Client: The site I'm interested in has a phenylalanine on one of its strands, with tyrosines and charged loops nearby. It belongs to the Holliday junction resolvase RecU from Bacillaceae.

The target sequence is: MMLKRGARVSKNDFDSFIYKKPNLFPIELKSTQSKSISFNEKIIKSHQIKALEDASKYDGLIAGFIMNFRDFDNETYFVHINEFVKLKYYAENQIKDHKYKSKLNKSSISLDNCREIGVHLLNRKKQVKYTYYVNKLLDELIERYGVK

The starting minibinder, 94 residues long, is: MEFLKFYGLSVEDYEKLAKLAKESKDPEKISAYLESIGFKFIEKEETKNILEYQFKKGKKPTVSSFLTKTSEGEVKIILTFSAPGVPSLFLWPS

How do they meet?

Consultant: That phenylalanine is target F17, which binder I78, F90 and W92 lie against. Binder F66 covers target Y19 and L24, binder E45 pairs with target K21, and the binder's third strand runs past target Y58 and D59. All structures here, and all verdicts on binding, are computed rather than measured. Each variant is compared with the parent sequence, meaning the best design up to that point.

Client: Binder K5 has no stable contact, while T70, on the third strand, rests against target K57 and Y58. How would you characterise the outcome of K5E/T70N?

Consultant: Predicted binding improves greatly, and this becomes the parent sequence. N70 touches the same residues, while binder E74 leaves target Y58 and binder F90 leaves target S16. These contacts don't explain the gain, and neither change can take sole credit.

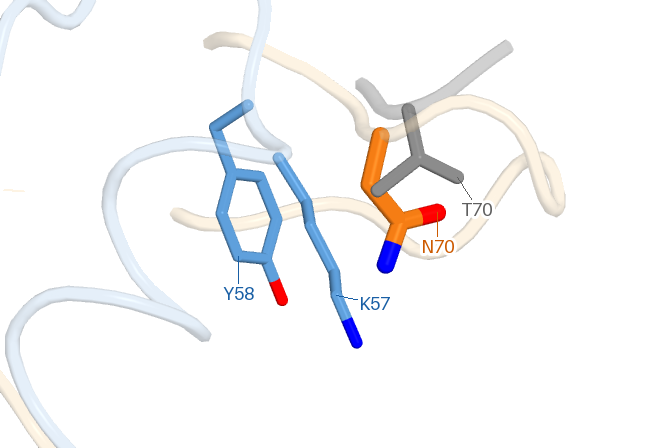
T70N beside target K57 and Y58, with the old side chain gray, the new one orange and target residues blue. In every panel, a dashed line is a polar contact in that particular model; only those that persist from model to model count as bonds in the text.

Client: Binder N70 meets target K57 and Y58, and loop residue W92 nestles among target D13, F14, F17, A55 and L61. Does N70T/W92Y leave binding intact?

Consultant: No, it severely impairs predicted binding. T70 keeps the same partners, but Y92 reaches only target F14 and F17, and the binder shifts. Tyrosine probably cannot fill the space of the larger indole, though the reversal at 70 may also cost something.

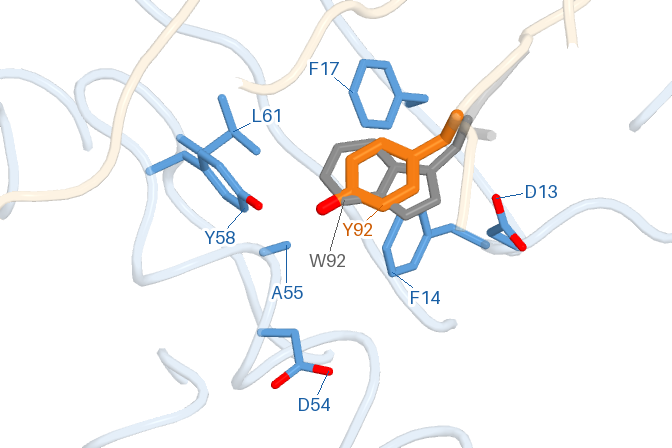
W92Y with target D13, F14, F17, A55 and L61.

Client: Binder L4 touches target V9, E45 lies along target K21 in a salt bridge, and K48 touches target K148 and hydrogen-bonds to its backbone. Will L4A/E45D/K48L engage the target more strongly?

Consultant: No, far less strongly in the model. A4 has no lasting contact, D45 keeps the salt bridge without the packing, and L48 moves to target P22 as the binder repositions. Shortening the side chains at 4 and 45 plausibly removes useful surface.

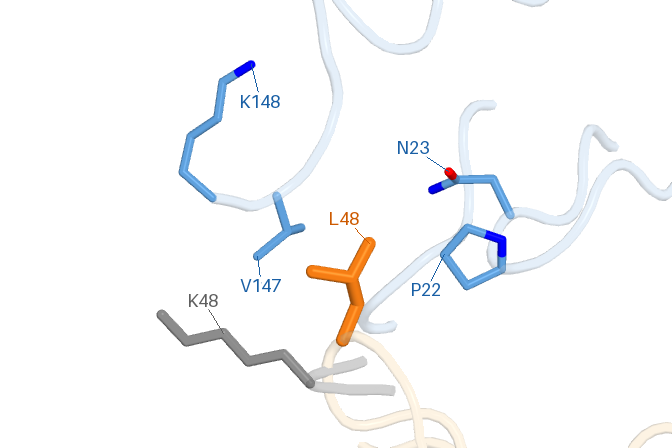
K48L with target P22, N23, V147 and K148.

Client: Binder loop residue N49 touches target D59, G60 and V147, and E52, on the second strand, hydrogen-bonds to target Y19. Briefly, N49S/E52H and binding?

Consultant: A large predicted improvement, so both changes are carried forward. S49 touches only target D59, H52 lies against target Y19, and binder E45 now hydrogen-bonds to that tyrosine. A ring may suit the tyrosine better, or serine may fit the loop more easily.

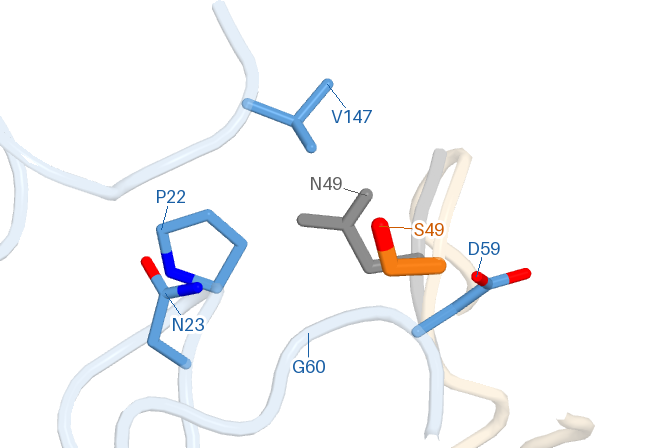
N49S with target D59, G60 and V147.

Client: Binder A32 and T62 make no regular contact, while F90, on the fifth strand, covers target N12, F14, S16 and F17. Does A32S/T62I/F90H reduce the binder's hold?

Consultant: No, the predicted hold is about the same, and the parent sequence stays. H90 gives up target S16 but hydrogen-bonds to the backbone of target D13 and F14. Backbone hydrogen bonds also link it to target N12, and binder W92 to target D13. The new bonds may only repay the cost of burying polar groups, or the other changes may offset them.

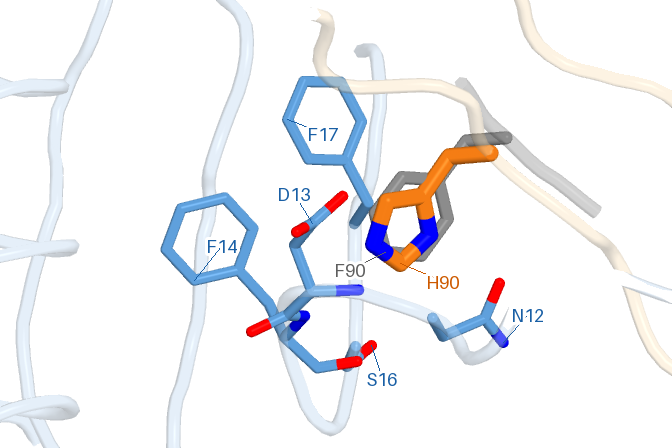
F90H with target N12, D13, F14, S16 and F17.

Client: Binder E45 engages target Y19 and K21, L89 touches target V9, and F90 covers the patch around target F14. If E45N/L89F/F90D were built, would it beat the parent sequence?

Consultant: Probably not; it is predicted to fall short. N45 still touches target K21 but loses the salt bridge and hydrogen bond, and F89 merely grazes target N12. D90 keeps target F17 and makes a backbone hydrogen bond to N12, but leaves F14. Lost charge pairing and a carboxylate beside aromatic rings could both contribute.

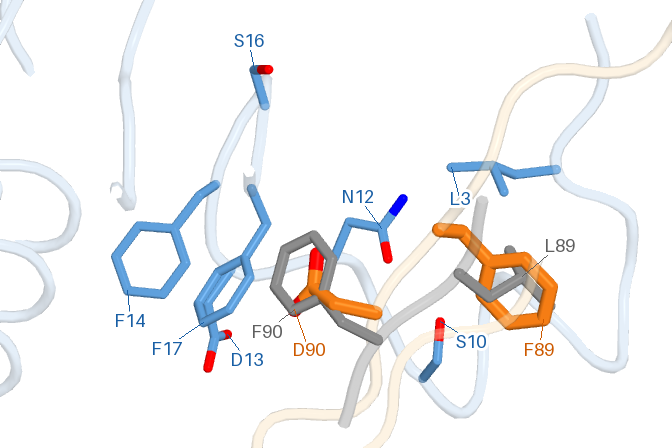
F90D and L89F with target N12, F14, S16 and F17.

Client: Binder E5 has no settled partner, and F66, on the third strand, sits against target Y19 and L24. What is the binding outcome of E5D/F66Q?

Consultant: Predicted binding is greatly impaired. The binder cannot be placed reliably, so there are no new contacts to describe. I suspect polar glutamine is a poor substitute for a ring on that hydrophobic surface.

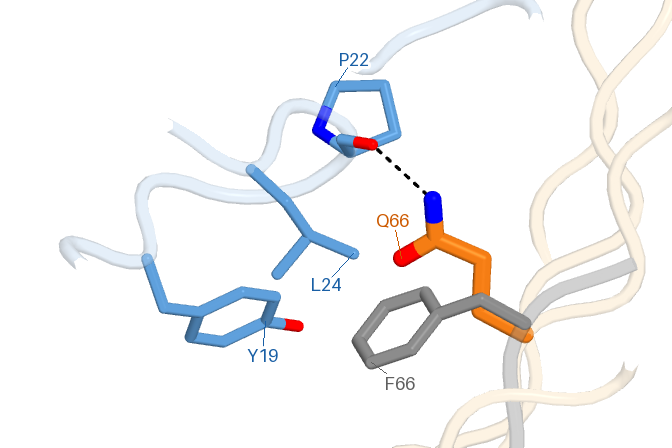
F66Q with target Y19, P22 and L24.

Client: Binder S49 touches target D59, and N70 touches target K57 and Y58. Does S49N/N70S preserve binding?

Consultant: No, it is expected to weaken it. N49 adds target G60, but S70 loses target K57. Binder E45 also loses its bond to target Y19, and binder M1 and L89 leave target R8 and V9. Serine may be too short at 70, or asparagine may disturb the loop at 49.

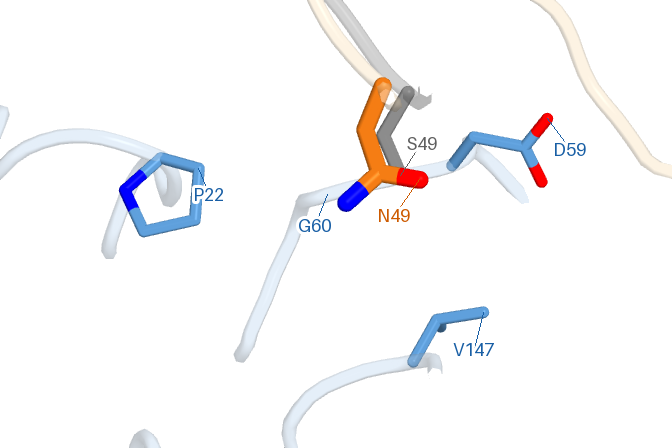
S49N with target P22, D59, G60 and V147.

Client: Binder E45, on the first strand, bonds with target Y19 and K21, and loop residue I50 tucks against target N23, L24 and G60. Will E45Q/I50V bind more strongly?

Consultant: No, much less strongly by prediction, and no dependable arrangement of the complex emerges. Glutamine cannot form a salt bridge and valine offers less hydrophobic bulk, so either seemingly mild change could be responsible.

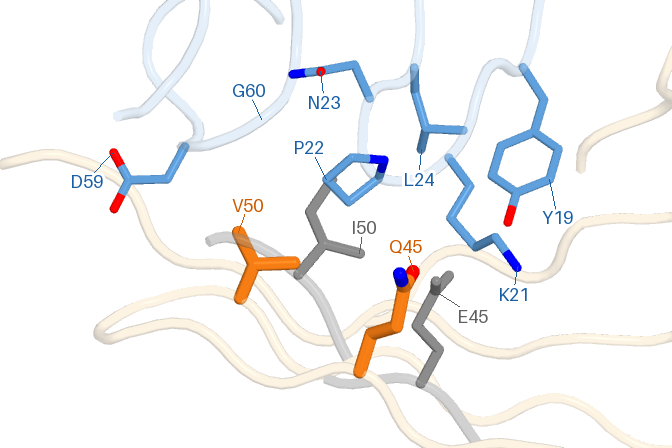
I50V and E45Q with target Y19, K21, N23, L24 and G60.

Client: Binder S64 and P87 lack stable contacts, and F90 lies over target N12, F14, S16 and F17. In short, what does S64D/P87K/F90H do?

Consultant: It improves predicted binding and becomes the parent sequence. H90 again hydrogen-bonds with target N12, D13 and F14. Binder S88 and W92 gain backbone hydrogen bonds to target N12 and D13, although binder E45 loses its bond to target Y19. D64 has no steady partner, and K87 brushes target N12 and D15, perhaps helped by the aspartate's opposite charge. Since the earlier F90H variant only ties, the accompanying changes seem to matter.

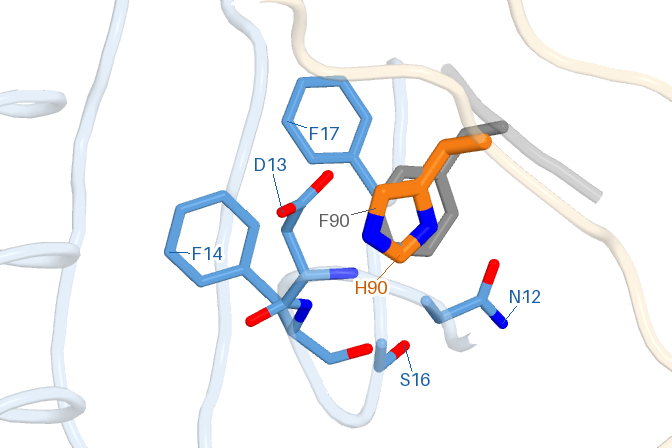
F90H shown among target N12, D13, F14, S16 and F17.

Client: Binder E5 has no fixed contact, S71 skims target K57, and L89 rests on target V9. Does E5H/S71A/L89M loosen the hold?

Consultant: No, the modelled hold is essentially unaffected, and the changes are not kept. H5 and A71 behave like their predecessors. M89 leaves target V9 and just reaches N12, while binder T80 loses target F17 and binder S88 loses its bond to N12. Those contacts appear dispensable here.

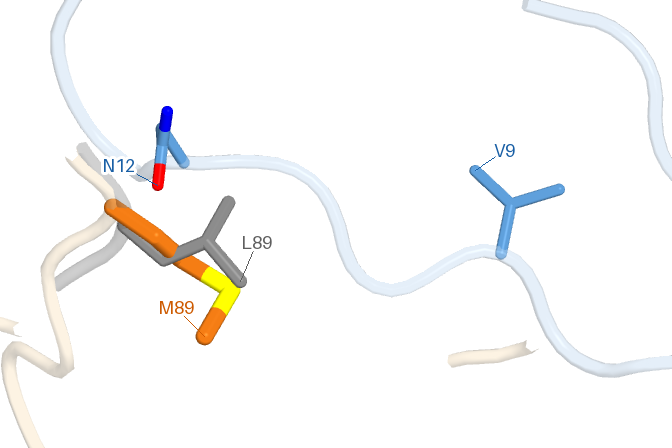
L89M with target V9 and N12.

Client: Binder T68 lies against target Y58 and hydrogen-bonds to the backbone of D59, while H90 bonds to the target loop from N12 to F14 and touches F17. Would T68F/H90R, once built, outdo the parent sequence?

Consultant: Probably not; it is predicted to fall far short, with no trustworthy placement on the target. Phenylalanine lacks threonine's hydroxyl, and arginine is much longer than histidine, so either could spoil a close fit against the target backbone.

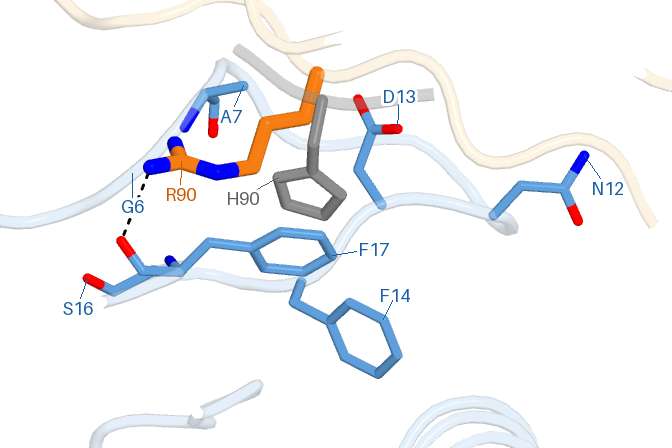
H90R with target N12, D13, F14 and F17.

Client: Binder K69 makes a backbone-to-backbone hydrogen bond with target D59, and L91 only grazes target D13. How would you describe the outcome of K69Y/L91A?

Consultant: Computed binding is impaired. Y69 keeps the backbone bond and A91 still grazes target D13, so the contacts don't account for it. The original side chains might support the binder's own strands.

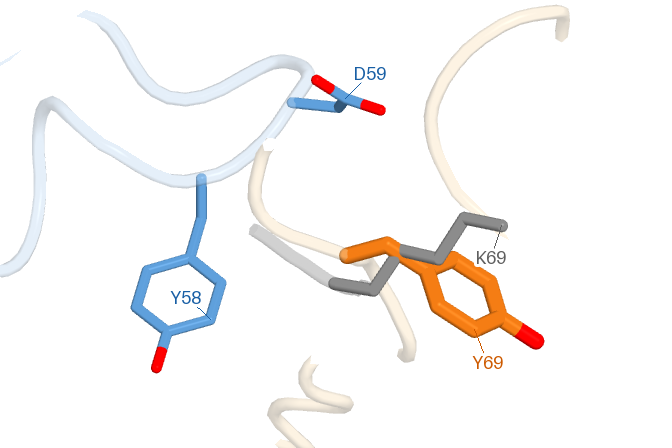
K69Y with target Y58 and D59.

Client: Near the binder's N-terminus, F3 leans on target K4, and E5 has no consistent contact. Does F3V/E5D leave binding intact?

Consultant: Yes, essentially untouched in the prediction, so the parent sequence stands. V3 brushes target A7, and D5 finds no stable partner. The ring at 3 seems optional, and tolerance of E5D here points to F66Q as the likelier cause of the earlier large loss.

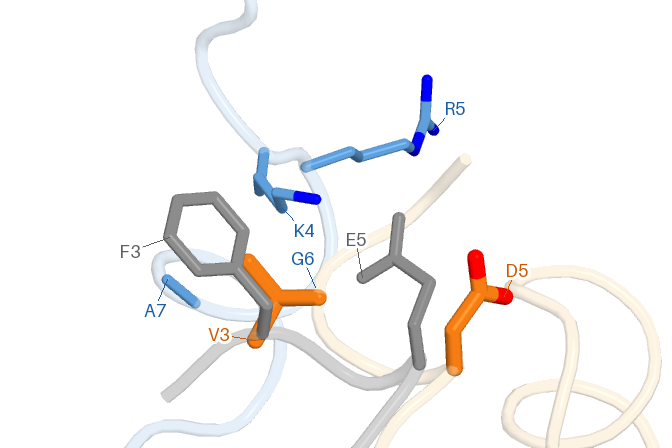
F3V and E5D with target K4, R5, G6 and A7.

Client: Binder F66 covers target Y19 and L24, and L91 lightly touches target D13. Will F66M/L91Y strengthen the engagement?

Consultant: No, it is predicted to weaken it. M66 keeps both partners, and Y91 has no lasting contact. Binder I50 trades target N23 and G60 for Y19, and binder N70 loses target K57. Flexible methionine may brace this region less well than a flat ring, but both variants that replace L91 fare worse, so that change may matter too.

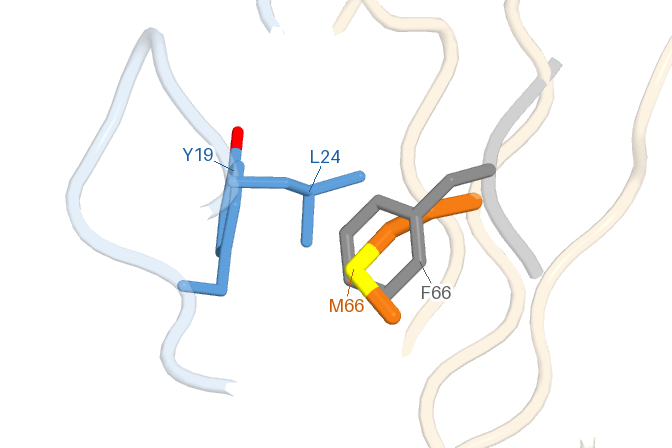
F66M with target Y19 and L24.

Client: Binder S49 touches target D59, and H90 hydrogen-bonds with target N12, D13 and F14 beside F17. Does S49N/H90F reduce the hold?

Consultant: Yes, the expected hold is reduced. N49 adds target G60, and F90 covers target N12, F14, S16 and F17 without histidine's hydrogen bonds. Binder S88 also loses its bond to target N12. The missing bonds are a plausible cause, though S49N appears in another weaker variant as well.

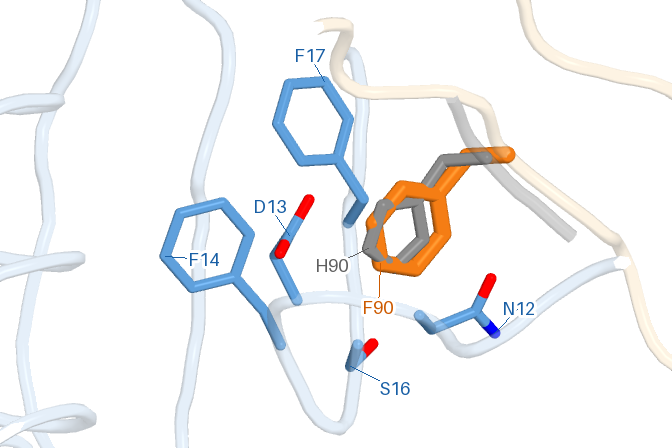
H90F with target N12, D13, F14, S16 and F17.

Client: Which design comes out best overall?

Consultant: The one carrying K5E/N49S/E52H/S64D/T70N/P87K/F90H. It is predicted to bind far better than the starting design, with a confidently modelled interface.

Its sequence is: MEFLEFYGLSVEDYEKLAKLAKESKDPEKISAYLESIGFKFIEKEETKSILHYQFKKGKKPTVDSFLTKNSEGEVKIILTFSAPGVKSLHLWPS

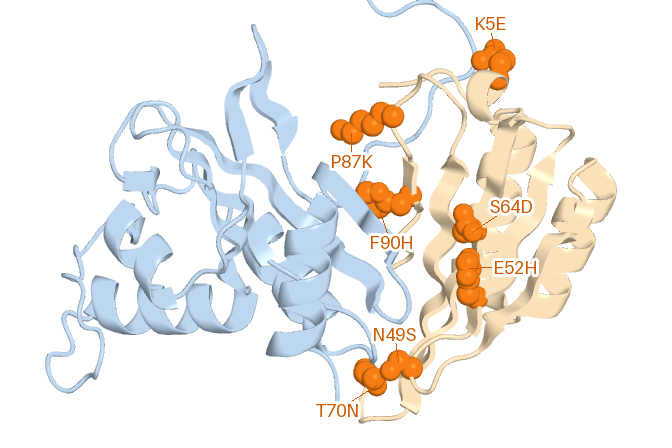
The whole final complex, with the target pale blue, the binder pale orange and side chains that differ from the start as orange spheres.

Client: So what does this target want from a binder?

Consultant: The predictions favor hydrophobic cover in two places. Binder W92 supplies a large ring against target F14, F17, A55 and L61, with binder I78 and T80 also on F17. Binder F66 and I50 cover the patch around target Y19 and L24, with H52 alongside the tyrosine.

Around these, they favor well-fitted polar side chains on the binder: glutamate at 45 for target K21, serine at 49 beside target D59, threonine at 68 and asparagine at 70 along target K57 to D59, and histidine at 90 for the backbone of target D13 and F14. Binder positions 3, 5, 71 and 89 tolerate some variation.

They disfavor shrinking W92 or I50, replacing the ring at 66, shortening or neutralising E45, adding bulk at 68, putting aspartate or arginine at 90, and replacing L91. Every variant combines changes, so each of these preferences for a single position remains an inference.